The target is a DUF7674 family protein from the Chryseobacterium group, and the sequence used here may be a single domain of it. The binding site is mostly helical. One stretch contributes L53, F54, I57, E58 and K61, another contributes T95, Q96, K99, I100, Q103 and E104, and S51 and Q94 lie in loops. Together they offer a hydrophobic patch among charged and polar side chains.

Target sequence: MNKLNEEKAVEYIKQSFPKMESEIFSISGEHNFGCVLQLMVDRTKMLLDESNLFEIIEVIKKTEWIYKNGNSYVRYMIENIFVLCFNSLKKRAQTQQWKIIEQEICSDFLTIYNHQTQNNKMINSNY

The binder is an antibody Fv. Its residues are labelled heavy or light and numbered sequentially along each chain, without an antibody numbering scheme.

Starting design: VH: QVQLVQSGAEVKKPGASVKLSCKASGFTFTDAYISWVRQAPGQGLEWMGEIRTKNGKTNYAQKFQGRVTITADTSTSTAYMELSSLRSEDTAVYYCARPGETTSRSSGGTILIGFDSWGQGTLVTVSS VL: DIQMTQSPSSLSASVGDKVTITCHASQGLYRRLAWYQQKPGKAPKPLIYAASNLQSGVPSRFSGGGSGADYTLTISSLQPEDFATYYCQQYFQTPYTFGQGTKVEIK

Here is the predicted structure of the unmutated complex.
Amino acid sequence: MNKLNEEKAVEYIKQSFPKMESEIFSISGEHNFGCVLQLMVDRTKMLLDESNLFEIIEVIKKTEWIYKNGNSYVRYMIENIFVLCFNSLKKRAQTQQWKIIEQEICSDFLTIYNHQTQNNKMINSNY
Amino acid sequence: QVQLVQSGAEVKKPGASVKLSCKASGFTFTDAYISWVRQAPGQGLEWMGEIRTKNGKTNYAQKFQGRVTITADTSTSTAYMELSSLRSEDTAVYYCARPGETTSRSSGGTILIGFDSWGQGTLVTVSS
Amino acid sequence: DIQMTQSPSSLSASVGDKVTITCHASQGLYRRLAWYQQKPGKAPKPLIYAASNLQSGVPSRFSGGGSGADYTLTISSLQPEDFATYYCQQYFQTPYTFGQGTKVEIK
């Protein structure tokens, strides 16, 4: 059982979202997975501004698949770039839009997200 | 015992406006969305729009944009719908409805469950 | 806007019959689909949410299914009180939209 490295994860993203292929190509370099994940974040925010909840959920589910099958570096990068942006996505969304999206987020991502949110509150509030 | 109690039937002439009320009880009004749905005689159900009671933000179906105004008064737990420039095809029963929510056991998150509470309906008749 | 199409528009059935109503959406809904029962002069009564979950107090002869864009409502053994009009409704995104309805009549 071979876990996805960052190169295979990028290929999966290209196959899953052909519209991103030219953007990924223009910024591609060795070990460029972090930039690709930032493009995924930016695309998700753009889809939200267009009220395209169906495609947002598709992005999340494809990224969850990569996370489940990724090596430790791929998983770390997804946690700290893609999942970390969920708070800004929530603030950007209408409350009802976020409730629709949140219901489709897998338990792994929700656990990571909730832990990140708790840590932020503890730091800010001095507990 | 969620309740949505609507104002009484109205008879209007073409060109007039109507303002209907929907008084809520049995839930925290400021946490809710309230929708308005109409049904012309012998016809199906048609969503008109909604309001988020906490901040007054509305969404309207394109067909009613510019003619419908949905408001809420949190001090009385009452939502309102005003429809202007009435025509005979606006003759319908108008319902207010509340989308319901439940909690996921596995995630503790919110699950939307459609319109779980409906007002009794208000007949608006538009005739010359 | 998400178009909702029910089939059939009406049907006649006898007490004890199995009845199936279908609902087609113009896009996937991620199972944000509800079913309502309506009798003349009454508000719609919630039956099913999230495609397959029975609302509280709804008899077990009602069931829902489907995913993606295609959904069904089934009444396993029709009872006299089940003669009504049935509506599907998507609550995935605004504007929320209803199917045109299916009238179930006694044969």
């Amino acid at each position: 059982m071979n876990k996805l490295n960052e190169e295979k994860a990028v290929e999966y993203i290209k196959q899953s979202f052909p519209k991103m292929e030219s953007e990924i190509f223009s910024i591609s370099g060795e070990h460029n997975f972090g930039c690709v994940l930032q493009l995924m974040v930016d695309r998700t925010k753009m889809l939200l501004d267009e009220s395209n909840l169906f495609e947002i959920i598709e992005v999340i589910k494809k990224t969850e698949w990569i996370y489940k099958n990724g090596n430790s570096y791929v998983r770390y990068m997804i946690e700290n770039i893609f999942v970390l942006c969920f708070n800004s996505l929530k603030k950007r969304a209408q409350t009802q839009q976020w409730k629709i999206i949140e219901q489709e987020i897998c338990s792994d991502f929700l656990t990571i997200y909730n832990h990140q949110t708790q840590n932020n509150k503890m730091i800010n509030s001095n507990y | 015992q969620v309740q949505l109690v609507q104002s009484g039937a109205e008879v209007k002439k073409p060109g007039a406006s109507v303002k209907l009320s929907c008084k809520a009880s049995g839930f925290t009004f400021t946490d809710a969305y309230i929708s308005w749905v109409r049904q012309a005689p012998g016809q199906g159900l048609e969503w008109m729009g909604e309001i988020r009671t906490k901040n007054g933000k509305t969404n309207y179906a394109q067909k009613f944009q510019g003619r419908v105004t949905i408001t809420a008064d949190t001090s009385t737990s009452t939502a309102y719908m005003e429809l202007s420039s009435l025509r005979s095809e606006d003759t319908a029963v108008y319902y207010c409805a509340r989308p319901g929510e439940t909690t996921s056991r596995s995630s503790g998150g919110t699950i939307l469950i459609g319109f779980d509470s409906w007002g009794q309906g208000t007949l608006v008749t538009v005739s010359s | 806007d998400i178009q909702m199409t029910q089939s059939p528009s009406s049907l006649s059935a006898s007490v004890g019959d199995k009845v199936t109503i279908t609902c087609h959406a113009s896009q996937g809904l991620y199972r944000r689909l509800a079913w309502y029962q309506q009798k003349p002069g009454k508000a719609p009564k919630p039956l099913i949410y999230a495609a397959s979950n029975l609302q509280s107090g709804v008899p077990s002869r009602f069931s829902g299914g489907g995913s993606g864009a295609d959904y069904t409502l089934t009444i396993s053994s029709l009872q006299p009180e089940d003669f009504a009009t049935y509506y599907c409704q998507q609550y995935f995104q605004t504007p929320y939209t209803f199917g045109q309805g299916t009238k179930v009549e006694i044969k």

All structures and binding effects described here are computed predictions, not measurements.

At the start, light Y30, R32 and F92 cover the target's hydrophobic patch and its polar rim. Heavy Y33 and R52 meet target Q96 and T95, while CDR-H3 lies against target K99, I100 and Q103. Each trial is built on and compared with the baseline, the best design so far.

## Trial 1: light Y30K/Y91W

Light Y30, in CDR-L1, packs against target F54, I57, K61 and E104 and hydrogen-bonds to E58. Light Y91, in CDR-L3, only grazes target I100. Replacing them with lysine and tryptophan is predicted to weaken binding sharply, and the baseline stays.

The variant has no reliable pose from which to read contacts. Lysine might suit the nearby glutamates, but it lacks a broad ring for packing, and tryptophan may crowd its neighbors. The two effects cannot be separated here.

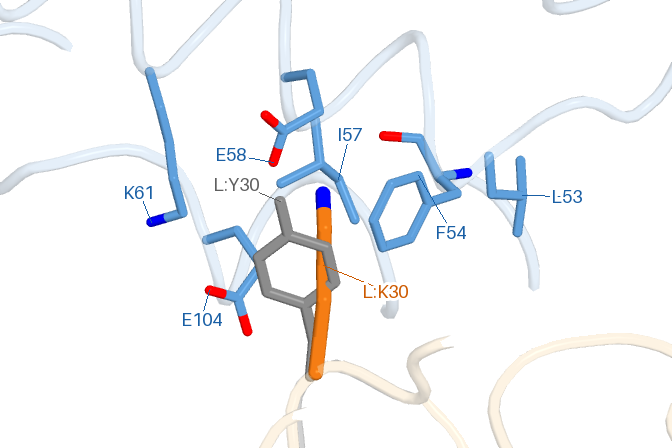
Light Y30K is overlaid on the earlier pose near target L53, F54, I57, E58, K61 and E104, with the old side chain gray, the new one orange and target residues blue. These views use one predicted model apiece and draw its polar contacts as dashes; the text counts only contacts that most of the models share.

## Trial 2: heavy S107T

Heavy S107 sits in CDR-H3 and has no consistent contact with the target. Threonine here is predicted to strengthen binding, so the variant becomes the baseline.

The new residue makes no lasting contact either, leaving the gain unexplained by the interface. Its branched side chain may restrict the loop's motion.

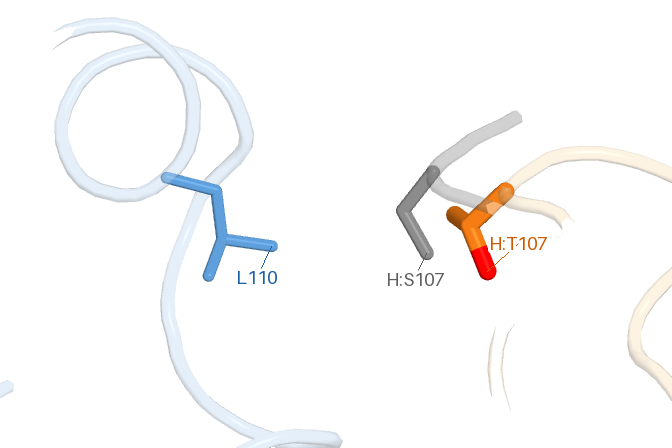
Heavy S107T is shown with target L110.

## Trial 3: heavy R52N/light Y91D

In the current baseline, heavy R52 of CDR-H2 only brushes target T95, and light Y91 is similarly marginal at target I100. With asparagine and aspartate in their places, binding is predicted to weaken greatly. Neither mutation is kept.

No dependable complex emerges. Exchanging an aromatic ring for a charge near a hydrophobic residue could be costly, but either mutation might be responsible.

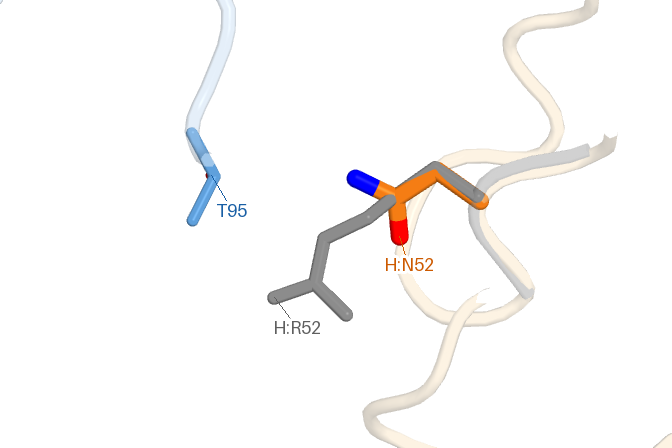
Heavy R52N is overlaid on the earlier pose beside target T95.

## Trial 4: light R32V

Light R32, in CDR-L1, packs against target I100, Q103 and E104. It also hydrogen-bonds to the I100 backbone and to Q103, and forms a salt bridge with E104. Mutation to valine is predicted to weaken binding severely, and arginine stays.

The variant cannot be placed on the target with confidence. Valine is short and nonpolar, so it probably supplies neither the reach nor the polar bonds this spot uses.

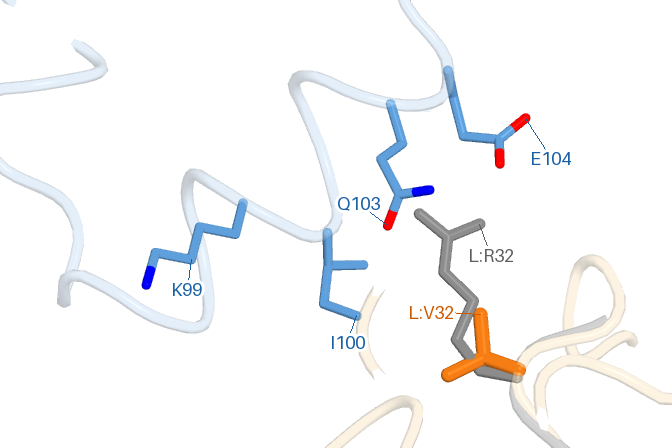
Light R32V is overlaid on the earlier pose among target K99, I100, Q103 and E104.

## Trial 5: light R32D

Aspartate now replaces the same arginine, the partner of target I100, Q103 and E104. The prediction is for much weaker binding, and the baseline is unchanged.

Again the pose is uncertain. Like valine, aspartate lacks arginine's length and hydrogen-bond donors, and its negative charge may also repel target E104.

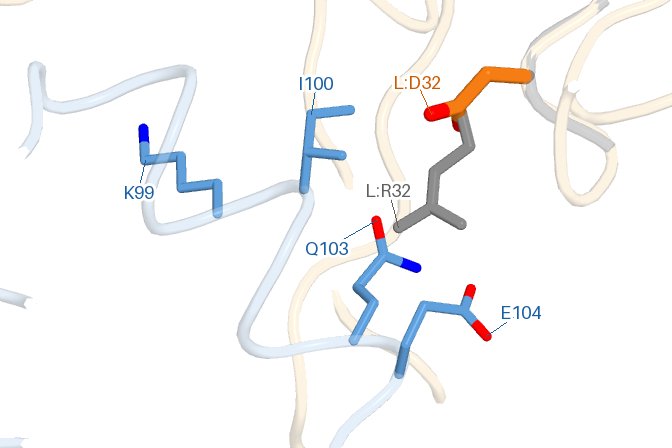
Light R32D is overlaid on the earlier pose among target K99, I100, Q103 and E104.

## Trial 6: light Y91F

Light Y91, with its faint contact to target I100, becomes phenylalanine, losing only its hydroxyl. This is predicted to weaken binding drastically, so tyrosine is retained.

There is no trustworthy pose, and the original contact does not explain so large a loss. The hydroxyl may help organize the antibody's own loops. Tryptophan and aspartate lack that phenolic group too, so this position could have contributed to the losses in trials 1 and 3.

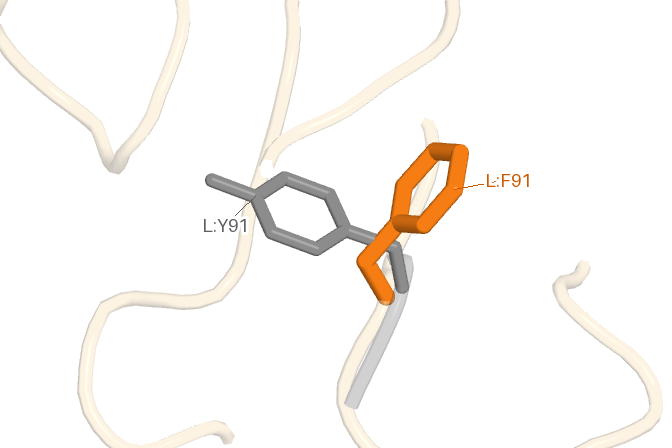
Light Y91F is overlaid on the earlier pose, with no target residue close enough to draw.

## Trial 7: heavy S106K/light Q93N

Heavy S106, in CDR-H3, has no stable target contact, while light Q93, in CDR-L3, packs against target L53. Changing them to lysine and asparagine is predicted to strengthen binding. Both mutations enter the baseline.

Light N93 keeps the L53 packing and adds a hydrogen bond to the backbone of target S51. Heavy K106 finds no regular partner, although heavy I111 regains its starting contact with target Q103. The shorter amide may be better placed to reach the target's loop, but neither mutation is tested alone, so the credit belongs to the pair.

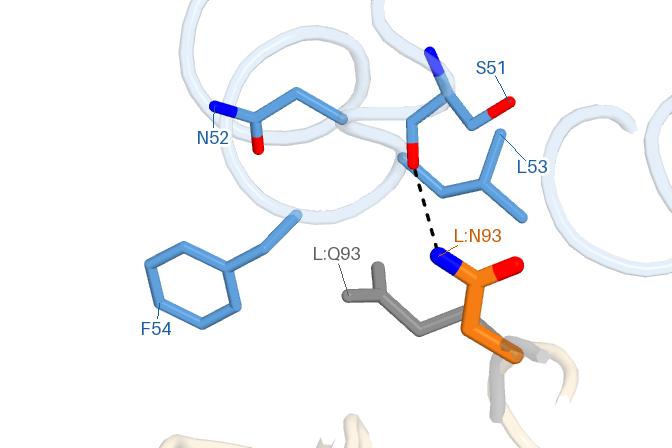
Light Q93N is shown with target S51, N52, L53 and F54.

## Trial 8: light R32Y

Light R32, still bonded to target I100, Q103 and E104, is changed to tyrosine. Binding is predicted to weaken substantially, and the mutation is dropped.

The model settles on no convincing pose. Tyrosine is large and can donate a hydrogen bond, but it is neutral and rigid, which probably makes it a poor substitute beside target E104.

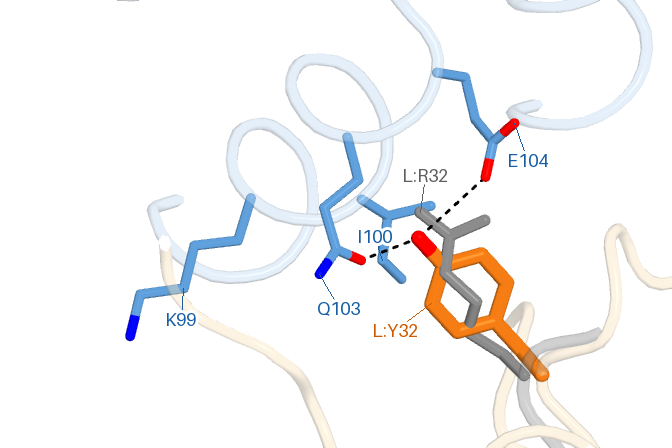
Light R32Y is shown with target K99, I100, Q103 and E104.

## Trial 9: heavy R52D

Heavy R52, in only glancing contact with target T95, has its charge reversed by mutation to aspartate. The change is predicted to strengthen binding and is carried forward.

Heavy D52 hardly touches T95 either, and heavy I111 loses its packing on target Q103, so the contacts do not account for the gain. A longer-range electrostatic effect is possible, since target K99 lies in this part of the site. The result also cautions against blaming trial 3 on the loss of this arginine.

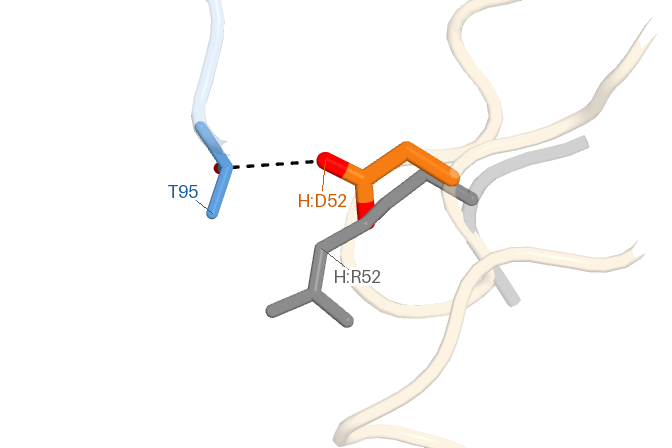
Heavy R52D is shown beside target T95.

## Trial 10: heavy K57V/light R32Y

Heavy K57, in CDR-H2, makes no persistent target contact, whereas light R32 holds target I100, Q103 and E104. Together, valine and tyrosine are predicted to weaken binding, and the baseline stands.

Heavy V57 just reaches target Q94. Light Y32 packs against target I100 and E104 and hydrogen-bonds to Q103 and E104. Target Q103 also gains a hydrogen bond from the backbone of heavy T110 and packing from heavy L112. These additions apparently do not repay the lost salt bridge and the lost bond to the I100 backbone.

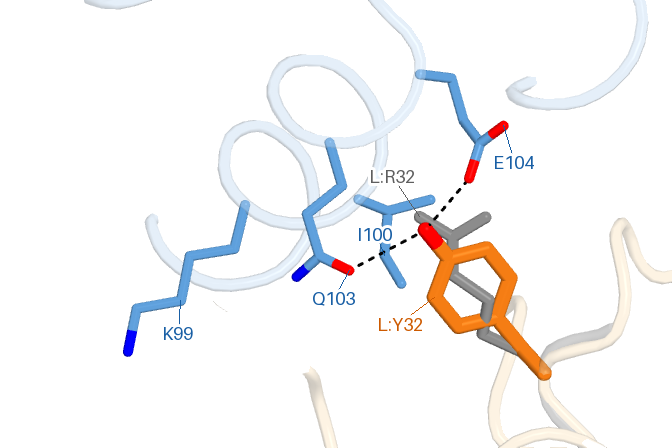
Light R32Y is shown with target K99, I100, Q103 and E104.

## Trial 11: light R32Y

Tyrosine alone replaces light R32 at target I100, Q103 and E104, this time on a baseline carrying heavy D52. It is predicted to weaken binding by a wide margin and is not adopted.

Light Y32 packs against I100 and E104 and hydrogen-bonds to E104, but the salt bridge and the bonds to Q103 and the I100 backbone are gone. The ring seems able to fill the space without reproducing arginine's polar network.

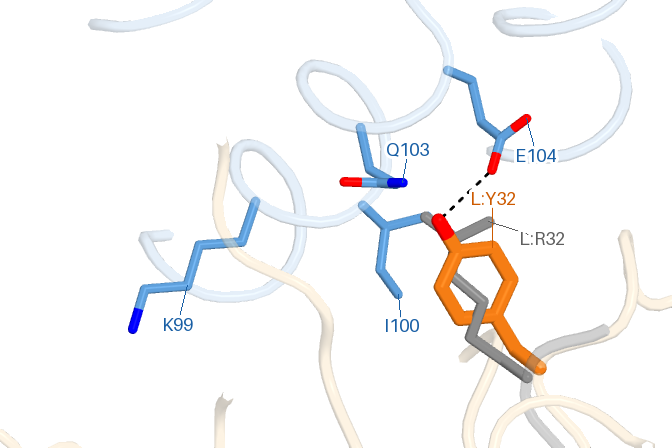
Light R32Y is drawn beside target K99, I100, Q103 and E104.

## Trial 12: light Q55H

Light Q55, in CDR-L2, does not consistently touch the target. Histidine leaves predicted binding essentially unchanged, and the baseline keeps glutamine.

Light H55 also stays clear of the target, which probably explains why the swap matters little.

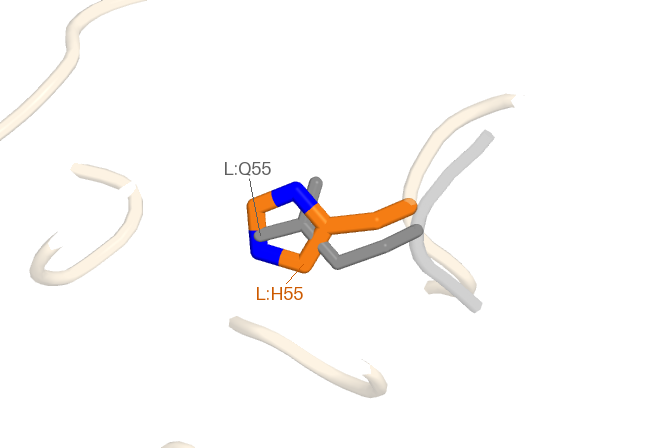
Light Q55H is shown with no target residue near enough to draw.

## Trial 13: heavy T103P/light R32Y

Heavy T103, a CDR-H3 residue without a steady target partner, becomes proline, while light R32 at target I100, Q103 and E104 becomes tyrosine. The combination is predicted to weaken binding and is set aside.

Heavy P103 makes no regular contact, and light Y32 retains only packing on target I100. Elsewhere, heavy S104 hydrogen-bonds to target Q103, and heavy K106 to the backbones of target Q103 and I105. Proline may reshape the loop and soften the loss of arginine, but its effect alone is untested.

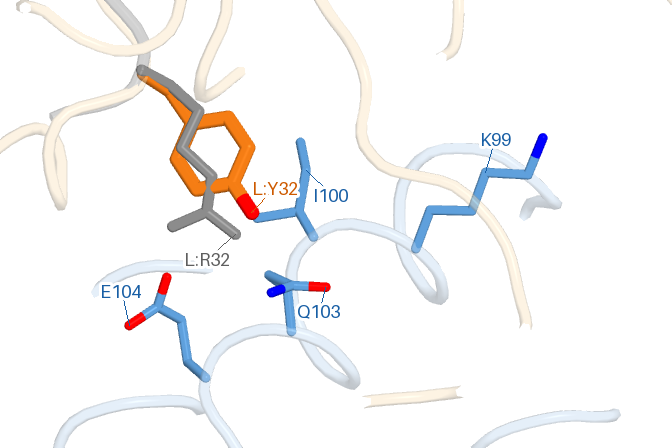
Light R32Y appears with target K99, I100, Q103 and E104.

## Trial 14: heavy K57V

Heavy K57, which has no lasting target contact, is changed to valine by itself. Binding is predicted to stay about the same, so lysine remains.

Heavy V57 packs against target Q94, but touching this polar loop residue apparently adds little. That points to light R32Y as the likely source of the loss in trial 10.

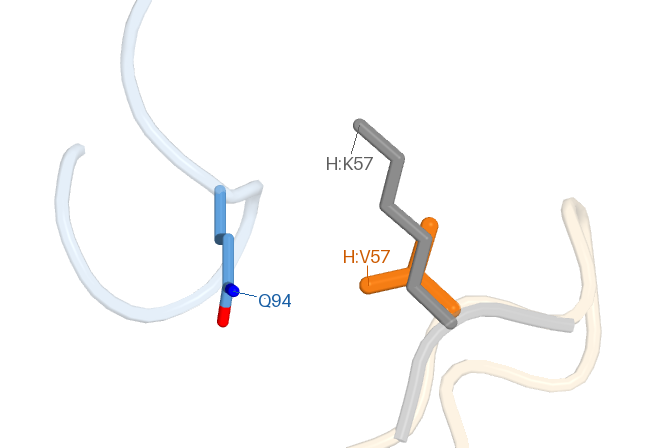
Heavy K57V is shown beside target Q94.

## Trial 15: light Y96Q

Light Y96, in CDR-L3, skims target Q96. Mutating it to glutamine has no appreciable predicted effect on binding, and the baseline is retained.

The faint contact disappears, suggesting it contributes little. Light Y91 looks equally marginal yet is far more sensitive, so target contacts alone are an incomplete guide to what can change.

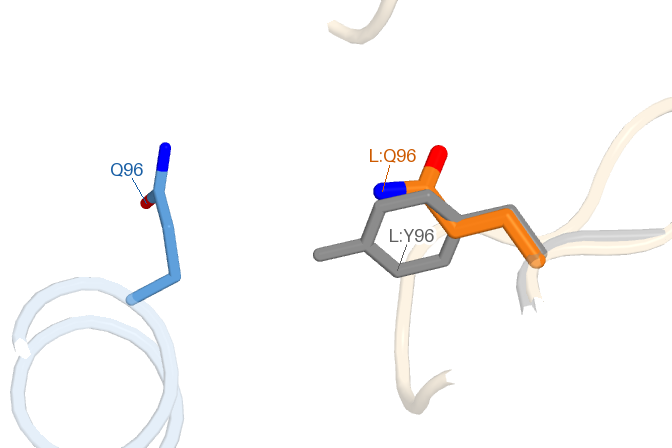
Light Y96Q is shown beside target Q96.

## What the target asks of a binder

The best design comes from trial 9 and carries heavy R52D/S106K/S107T and light Q93N. It has a confidently modelled interface and is predicted to bind much more strongly than the starting design.

Final design: VH: QVQLVQSGAEVKKPGASVKLSCKASGFTFTDAYISWVRQAPGQGLEWMGEIDTKNGKTNYAQKFQGRVTITADTSTSTAYMELSSLRSEDTAVYYCARPGETTSRKTGGTILIGFDSWGQGTLVTVSS VL: DIQMTQSPSSLSASVGDKVTITCHASQGLYRRLAWYQQKPGKAPKPLIYAASNLQSGVPSRFSGGGSGADYTLTISSLQPEDFATYYCQQYFNTPYTFGQGTKVEIK

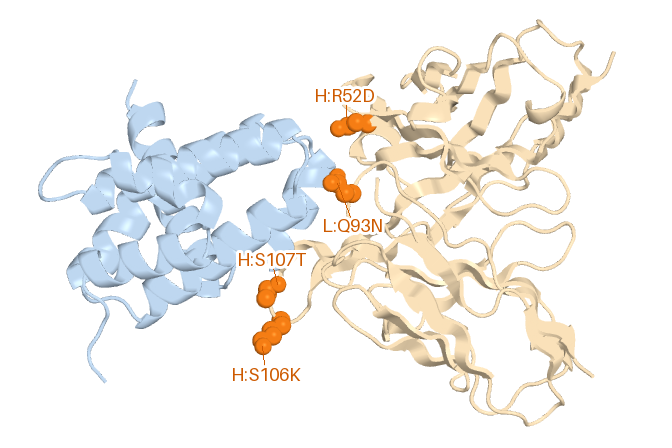
The whole final complex is shown with the target pale blue, the binder pale orange and side chains that differ from the start as orange spheres.

The predictions most clearly favor arginine at light 32, where a long, positive side chain can pair with target E104 and hydrogen-bond to Q103 and the I100 backbone. Beside it, the modelled interface uses aromatic rings: light F92 covers target L53, F54, I57 and I100, and light Y30 packs against F54, I57, K61 and E104 while bonding to E58. At the edge, the small amide of light N93 reaches the target S51 backbone.

On the heavy chain, acidic E101 pairs with target K99, hydrophobic L112 packs against Q96, K99 and I100, aromatic Y33 covers T95 and Q96, and polar N59 bonds to Q94. These heavy residues and light F92 are never varied, and light Y30 changes only in a pair, so their roles rest mainly on modelled contacts.

The predictions also favor heavy D52 and T107, and heavy K106 together with light N93, although these heavy residues have little or no direct contact with the target. They argue against valine, aspartate or tyrosine at light 32, and against replacing light Y91 even with phenylalanine. Extra contacts elsewhere do not make up for losing the charged network around target E104 in any variant tried.